Designing a minibinder against bacterial 3-aminobutyryl-CoA ammonia lyase

Target sequence: MVRESVLRYRMNKGHYAGGVVQPNIHLDIYGDVGTELCVLQDGDESLFASYENVEFLAPVYEGDYIEARGRIVKVGNSSRRCEFETYKVATPARRNGKPDAAESDVDVLDPPVLVARAVGTLVVKKPLQRGVQPSGVVKNRWD

Starting binder: SEEEYEEIHEAMFRIIDALVRGDHDEANRQMDELKRKFSKRELYKALFENGRFRFNIKGKEGPEAAKARVKALGEVIHELLKSN

Folding the sequences together gives this model.
């Protein structure tokens, strides 16, 4: 069964010129998403074994709201192959073609903008696998 | 132009590779050469204009290796976009 996890963040601080957020934040967040997926799948936080096909498709800036989405796409004996995506779901109006907007104005983006993705493989050693856990996550996040 | 975009991206990958292997002299040399050849405006366009911010770690890497390359990417972006 494919398991899904969604985490949302506001980018409170830019790291580079123009308020650009350092791209490491995507991999850090994917670590958290992957951990939740393995907790739900196995009752264990797992070890993050590898990344592949990591792509950064658009910059993220201070004040942006992002949503990281992850799902398990393959369950091996000890491995859990996950696909991760980061979407920009809201952005300051002044950065969205409205230079005269109030500083506090934020536009919700519909559709949201895909800004990063990756494939990760997490590993749960067989003795630590405790079977699928009771879900506390609302599945309608992906519906 | 597309030729300039590809040249900048190839140079960035070379700098990232040098940083990851600890060859700071080569990283600095390649960075200086890139900044000499292209203006800040040209570099900004290559990085951010109309969805051209594309950076990719091809193939499979361990988590520490992948994180090191992404950290190096961030450092390259920072250096290229410094206001001074």
């Amino acid at each position: 069964m494919v398991r899904e996890s969604v985490l949302r963040y506001r980018m409170n601080k830019g790291h580079y010129a123009g308020g650009v957020v350092q791209p490491n934040i995507h991999l850090d967040i994917y670590g958290d998403v992957g951990t939740e997926l393995c907790v739900l799948q196995d009752g264990d936080e797992s070890l993050f074994a590898s990344y592949e096909n990591v792509e950064f498709l658009a910059p993220v800036y201070e004040g942006d709201y992002i949503e990281a989405r992850g799902r398990i796409v393959k369950v091996g004996n000890s491995s859990r192959r996950c696909e991760f995506e980061t979407y920009k779901v809201a952005t300051p109006a002044r950065r969205n073609g409205k230079p005269d907007a109030a500083e506090s104005d934020v536009d919700v983006l519909d559709p949201p903008v895909l800004v990063a993705r990756a494939v990760g493989t997490l590993v749960v050693k067989k003795p630590l696998q405790r079977g699928v856990q009771p879900s506390g996550v609302v599945k309608n996040r992906w519906d | 132009s597309e030729e300039e975009y590809e040249e900048i991206h190839e140079a960035m990958f070379r700098i990232i590779d040098a940083l990851v292997r600890g060859d700071h002299d080569e990283a600095n040399r390649q960075m200086d050469e890139l900044k000499r050849k292209f203006s800040k405006r040209e570099l900004y366009k290559a990085l951010f204009e109309n969805g051209r911010f594309r950076f990719n770690i091809k193939g499979k890497e361990g988590p520490e290796a992948a994180k090191a390359r992404v950290k190096a990417l961030g450092e390259v972006i920072h250096e290229l976009l410094k206001s001074n």

All structures and outcomes here are computed, not measured, with each effect judged by comparing predicted interfaces.

Trial 1. Q: What does V70A do in the binder's fourth helix? A: It is predicted to be beneficial, and the variant becomes the incumbent, the design on which further substitutions are made. Val70 rests against the target's Pro23, Asn24, Leu27 and Phe56, and alanine keeps all but Leu27. Binder Lys67 now reaches that leucine and forms a salt bridge with target Asp28, although some contacts with target Tyr16 go. The smaller side chain may let the helix settle closer.

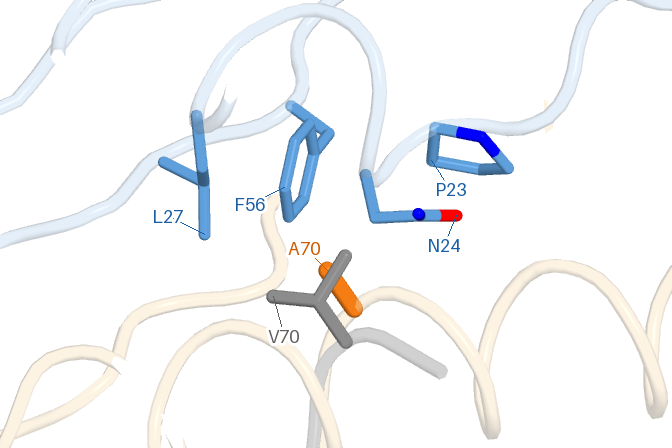
V70A near target Pro23, Asn24, Leu27 and Phe56, with the old side chain gray, the new one orange and target residues blue. Only one of the repeated predictions is pictured each time, with dashes for its possible hydrogen bonds; the text goes by what most predictions agree on, which may be fewer bonds.

Trial 2. Q: How does F55K fare in the binder's strand? A: The prediction is neutral, so the incumbent stays. Phe55 lies against target Phe56, whereas lysine finds no lasting partner. Binder Arg54 loses both a salt bridge to target Glu55 and a potentially repulsive approach to target Arg117, and binder Ile57 loses its backbone hydrogen bond to target Val54. The aromatic ring appears dispensable.

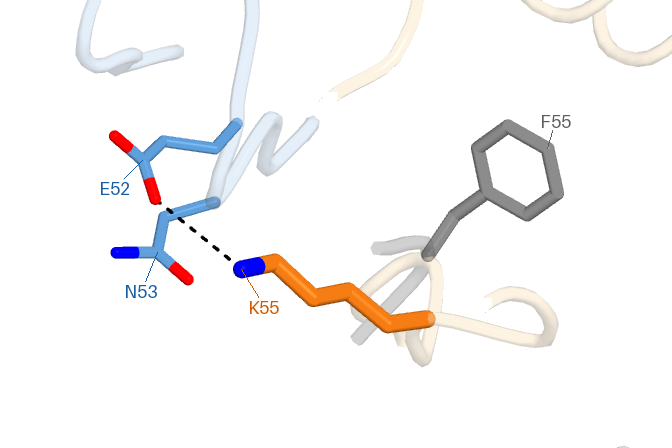
F55K near target Glu52 and Asn53, with the old binder laid onto the new pose.

Trial 3. Q: What follows from A66G in the fourth helix? A: It is expected to hurt badly and is dropped. Ala66 sits against target Tyr51, and with glycine the binder cannot be placed reliably. Glycine removes the contacting methyl group and favors helices less, either of which could be responsible.

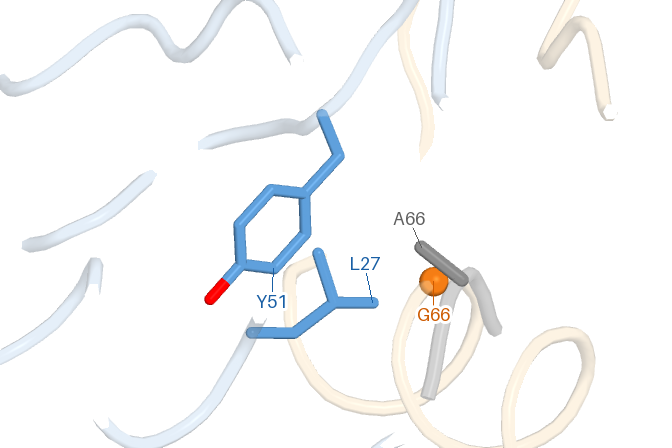
A66G beside target Leu27 and Tyr51.

Trial 4. Q: What if I57V in the strand accompanies A66G and K71Q in the fourth helix? A: A much weaker binder is expected, and the set is discarded. Ile57 makes backbone hydrogen bonds to target Asn53 and Val54, which valine only grazes. Gly66 gives up target Tyr51, while position 71 stays peripheral. A66G could account for the decline, given trial 3, but the others may contribute.

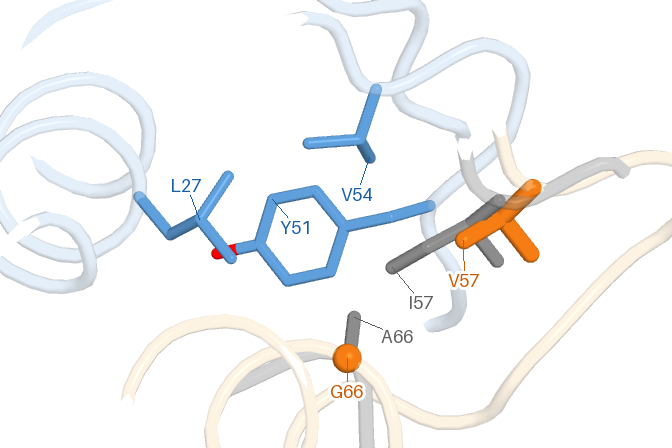
I57V and A66G with target Leu27, Tyr51 and Val54.

Trial 5. Q: What is the effect of E75Q, farther along the fourth helix? A: It is predicted to be neutral and is not kept. Glutamate and glutamine both merely brush target Tyr16, so the charge seems to matter little here.

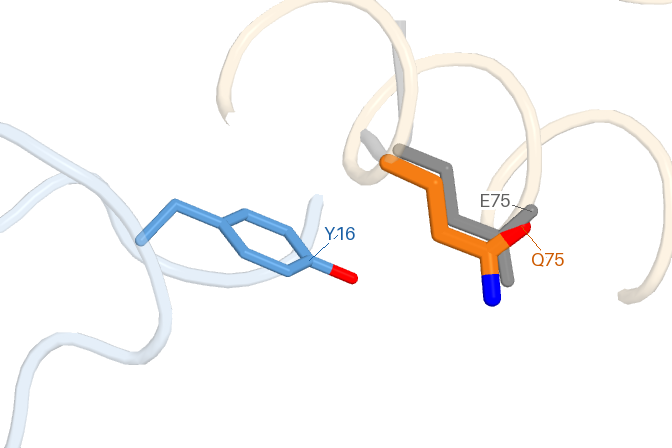
E75Q next to target Tyr16.

Trial 6. Q: How do F55P in the strand and A70Y in the fourth helix work together? A: The pair is predicted to be strongly deleterious, leaving the incumbent in place. Pro55 loses the contact with target Phe56. Tyr70 keeps alanine's partners, adds target Leu27 and Val54, and hydrogen bonds to the latter's backbone. Despite these additions, its bulk may crowd the helix, and proline, lacking a backbone NH, may disturb strand pairing. Neither effect is isolated.

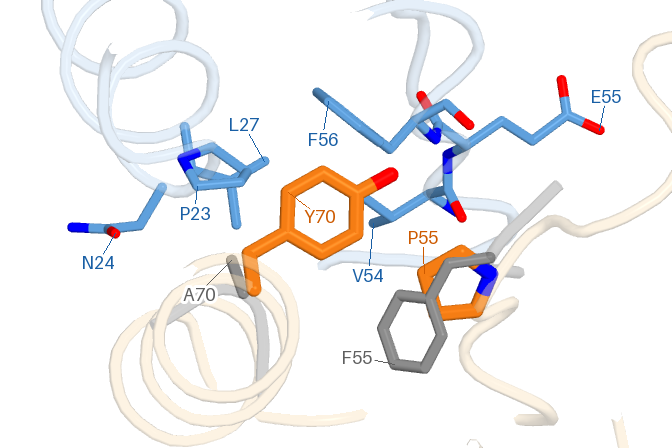
A70Y and F55P among target Pro23, Asn24, Leu27, Val54, Glu55 and Phe56.

Trial 7. Q: What comes of F53W in a loop, F55Y in the strand and K71P in the fourth helix? A: They are expected to hurt greatly and are set aside. In the incumbent, Phe55 leans on target Phe56, while Phe53 and Lys71 make only glancing contacts. The variant has no dependable docking arrangement. Proline within a helix is a plausible cause, though the larger aromatics cannot be cleared.

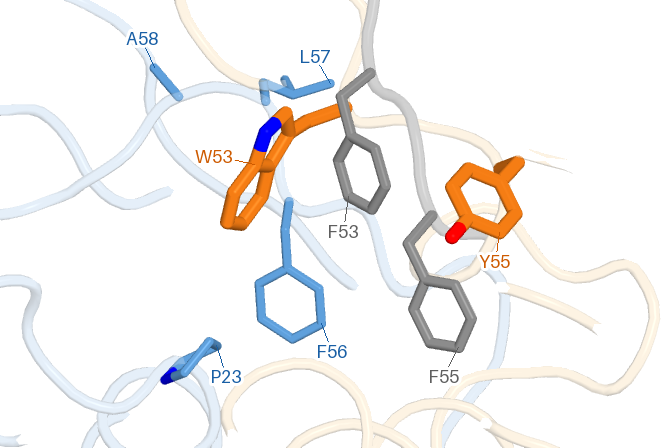
F53W and F55Y laid onto the earlier design's pose, near target Pro23, Phe56, Leu57 and Ala58.

Trial 8. Q: What about F55L and N56M in the strand, with E61M in the following loop? A: The expected result is an equally strong binder, so nothing carries forward. Leu55 retains contact with target Phe56 and makes a backbone hydrogen bond to it. Met56 touches target Asn53 as well as Glu55, and Met61 preserves the backbone bond to target Tyr51. The added contacts bring no evident net gain.

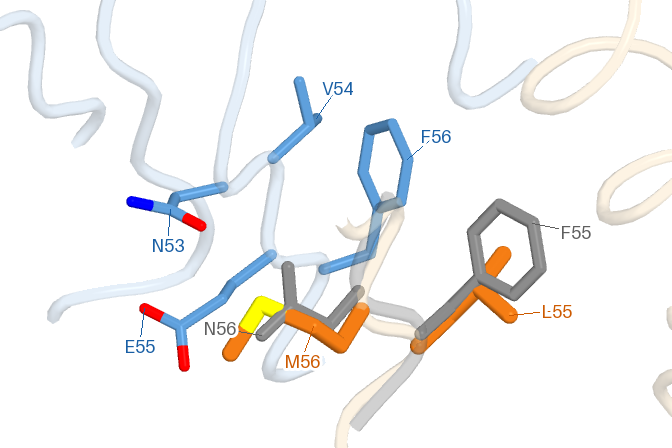
F55L and N56M alongside target Asn53, Val54, Glu55 and Phe56.

Trial 9. Q: How does the binder respond to F48S in its third helix, plus G74E and I77M in its fourth? A: The combination is predicted to be severely deleterious and is rejected. Binder Phe48 originally covers target Pro59, Gly74 skims target Tyr16 and Pro23, and Ile77 skims target Val20. The variant's placement is uncertain. Lost hydrophobic contact or a charged side chain replacing glycine might explain this.

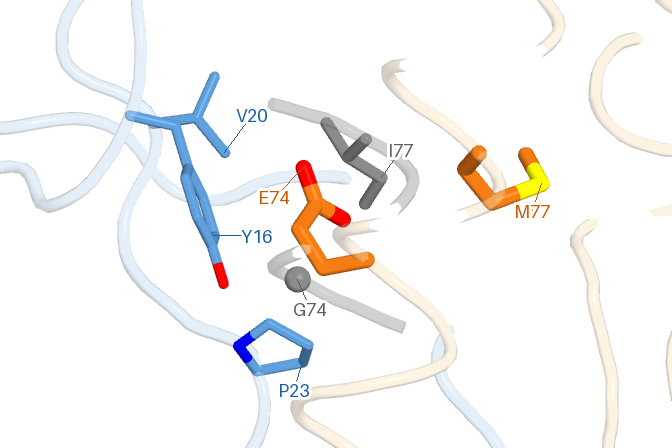
G74E and I77M near target Tyr16, Val20 and Pro23.

Trial 10. Q: What do A66M, G74E and L81I do, all in the fourth helix? A: This is expected to be a far weaker binder, and the incumbent stands. Met66 extends beyond target Tyr51 to Leu27 and Val54, while Glu74 presses against target Tyr16, Gln22 and Pro23. Ile81 has no steady partner, and binder His78 loses its hydrogen bond to the backbone of target Ala17. The longer side chains may displace the helix, but no single cause is established.

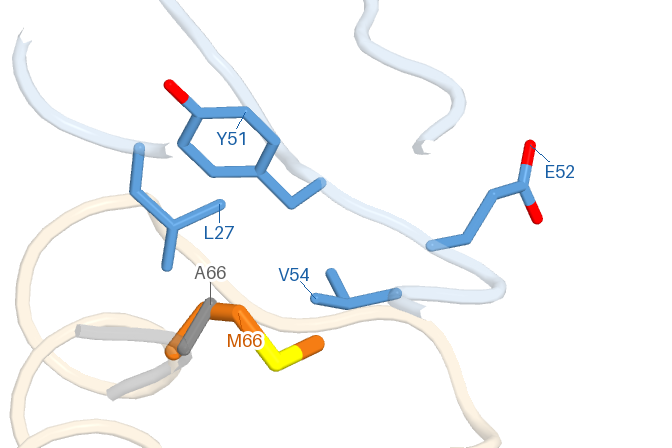
A66M with target Leu27, Tyr51, Glu52 and Val54.

Trial 11. Q: What happens when K71E reverses a charge on the fourth helix? A: It is expected neither to help nor to hurt, and is not adopted. Lysine lightly touches target Tyr16, Gln22 and Asn24, while glutamate settles against Gln22. Neither forms a salt bridge, which may be why either charge serves.

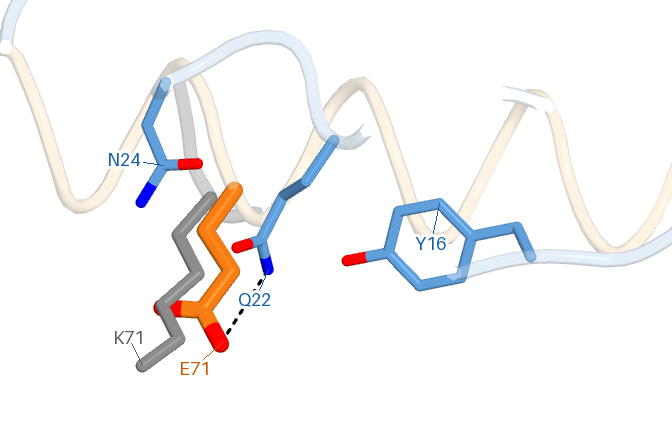
K71E beside target Tyr16, Gln22 and Asn24.

Trial 12. Q: Where does A70L, in the same helix, lead? A: The predicted effect is highly deleterious, so alanine stays. Ala70 fits against target Pro23, Asn24 and Phe56, but leucine yields no convincing bound position. Together with the valine and tyrosine variants, this suggests a site that favors a very small side chain.

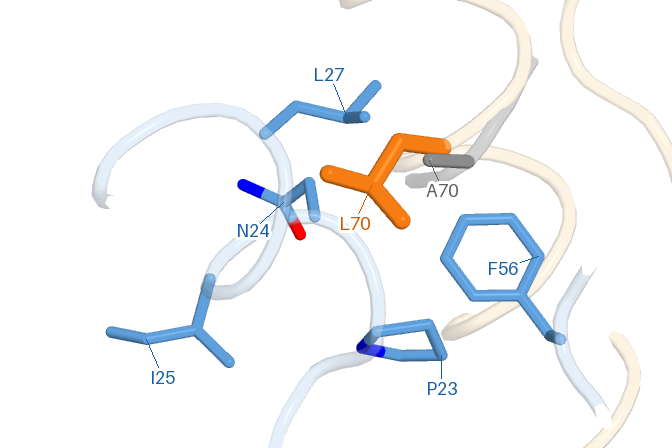
A70L laid onto the earlier design's pose, among target Pro23, Asn24, Ile25, Leu27 and Phe56.

Trial 13. Q: What results from F48Y in the third helix, I57L in the strand and A66V in the fourth helix? A: Together they are predicted to be neutral and are left behind. Tyr48 spreads from target Pro59 onto Leu57 and Ala58, and Val66 adds target Leu27 and Val54 to Tyr51. Binder Leu57 loses the backbone bonds to target Asn53 and Val54, though binder Phe55 gains one to Val54. Gains and losses may cancel.

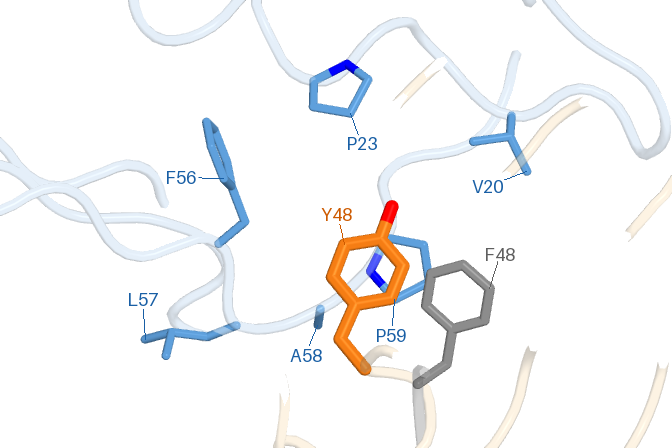
F48Y near target Val20, Pro23, Phe56, Leu57, Ala58 and Pro59.

Trial 14. Q: How do Y44R in the third helix and N56T in the strand fare? A: They are expected to help, and both enter the incumbent. Neither residue at position 44 has a steady target contact, and Thr56 meets target Glu55 just as asparagine does. The contacts do not explain the gain, although threonine's preference for strands might contribute.

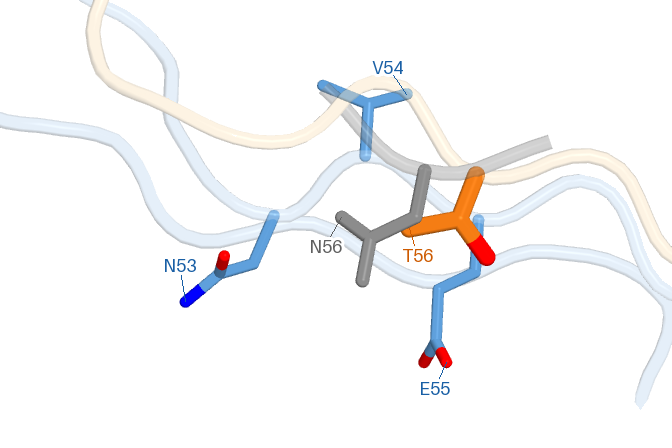
N56T alongside target Asn53, Val54 and Glu55.

Trial 15. Q: What does L73I do in the fourth helix? A: Predicted binding is about the same, and leucine is retained. Leu73 touches both Pro23 and Phe56 of the target, whereas isoleucine keeps only Phe56. The backbone bond from binder Ile57 to target Asn53 also goes, a loss the interface apparently tolerates.

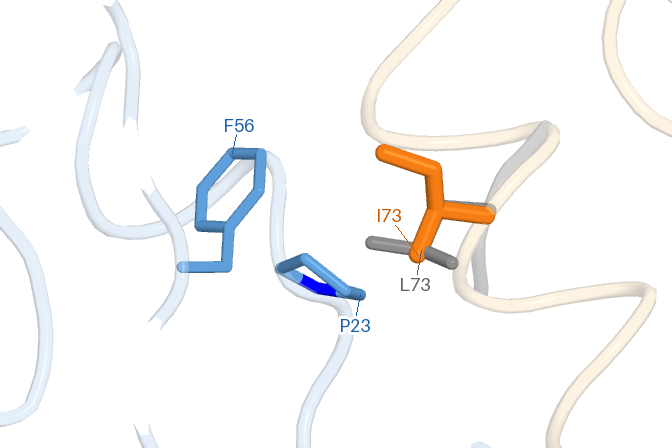
L73I with target Pro23 and Phe56.

Trial 16. Q: What is the effect of E61I in the loop after the strand? A: A stronger binder is expected, and it becomes the incumbent. Isoleucine keeps glutamate's backbone hydrogen bond to target Tyr51 and also nestles against that residue, while binder Ala66 loses its contact there. Binder Gly59 gains hydrogen bonds to target Asn53. A hydrophobic side chain probably suits the tyrosine ring better and may help seat the loop.

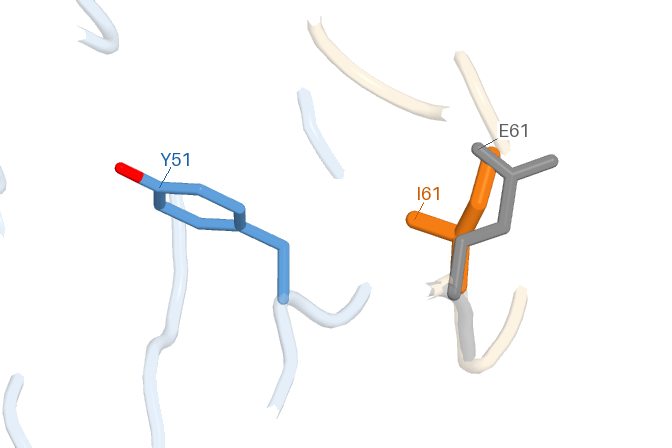
E61I next to target Tyr51.

Trial 17. Q: What about F13D in the first helix, with M31L and D32R in the second? A: The set is predicted to be beneficial, and all three carry forward. None of these positions has a lasting target contact before or after, so the contacts offer no explanation. An effect on the binder's own fold is possible, with no way to single out one substitution.

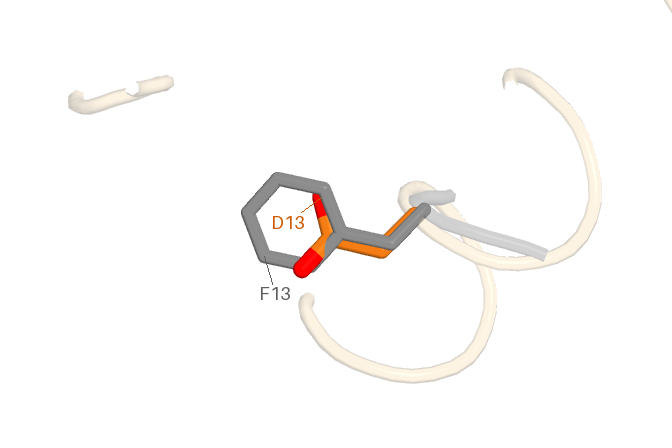
F13D, with no target residue close enough to be drawn.

Trial 18. Q: How does I77R fare in the fourth helix? A: It is expected to hurt, so isoleucine remains. Ile77 rests on target Val20 in this incumbent, while arginine only skirts target Val20, Pro23 and Pro59. A charged group seems a poor match for that nonpolar patch.

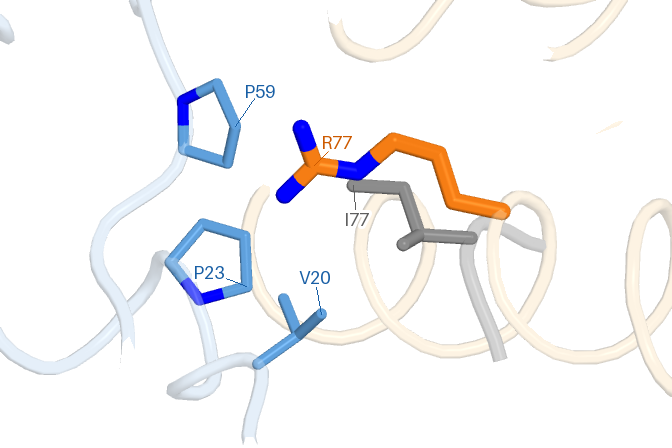
I77R near target Val20, Pro23 and Pro59.

The best design overall comes from trial 17 and carries F13D, M31L, D32R, Y44R, N56T, E61I and V70A. It is expected to be a much stronger binder than the starting design.

Final binder: SEEEYEEIHEAMDRIIDALVRGDHDEANRQLRELKRKFSKRELRKALFENGRFRFTIKGKIGPEAAKARAKALGEVIHELLKSN

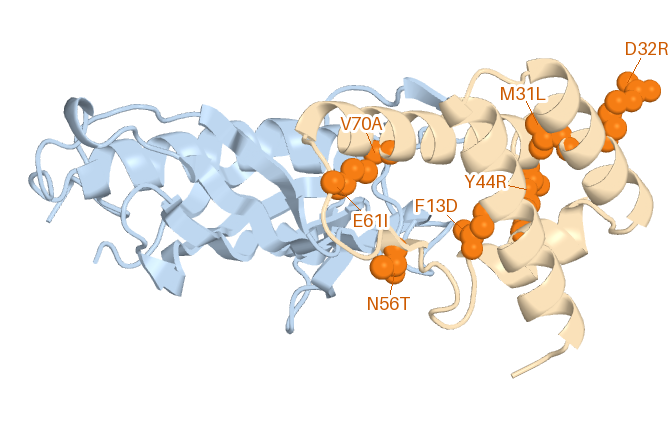
The whole final complex, with the target pale blue, the binder pale orange and side chains that differ from the start as orange spheres.

The predictions favor a binder that pairs its backbone with the target's strand and lays a helix beside it. Binder Phe55, Ile57, Gly59 and Ile61 make backbone hydrogen bonds along the target from Tyr51 to Phe56. Position 55 tolerates a nonaromatic side chain, while position 61 benefits from branched, hydrophobic isoleucine against target Tyr51. Binder Phe48 and Phe53 provide aromatic cover for target Pro59, and binder Arg54 and Lys67 supply positive charges for target Glu55 and Asp28, respectively.

Along the fourth helix, the predictions favor small alanine at 70, facing target Pro23, Asn24 and Phe56, with leucine or isoleucine at 73 and nonpolar isoleucine at 77. Position 66 accepts alanine and, in one combination, valine. They argue against glycine at 66, bulk at 70 and arginine at 77. Proline at 55 or 71 and glutamate at 74 are also suspect, though each appears only alongside other substitutions. Fit seems to matter more than added contact, since several variants touch more of the target without any predicted gain.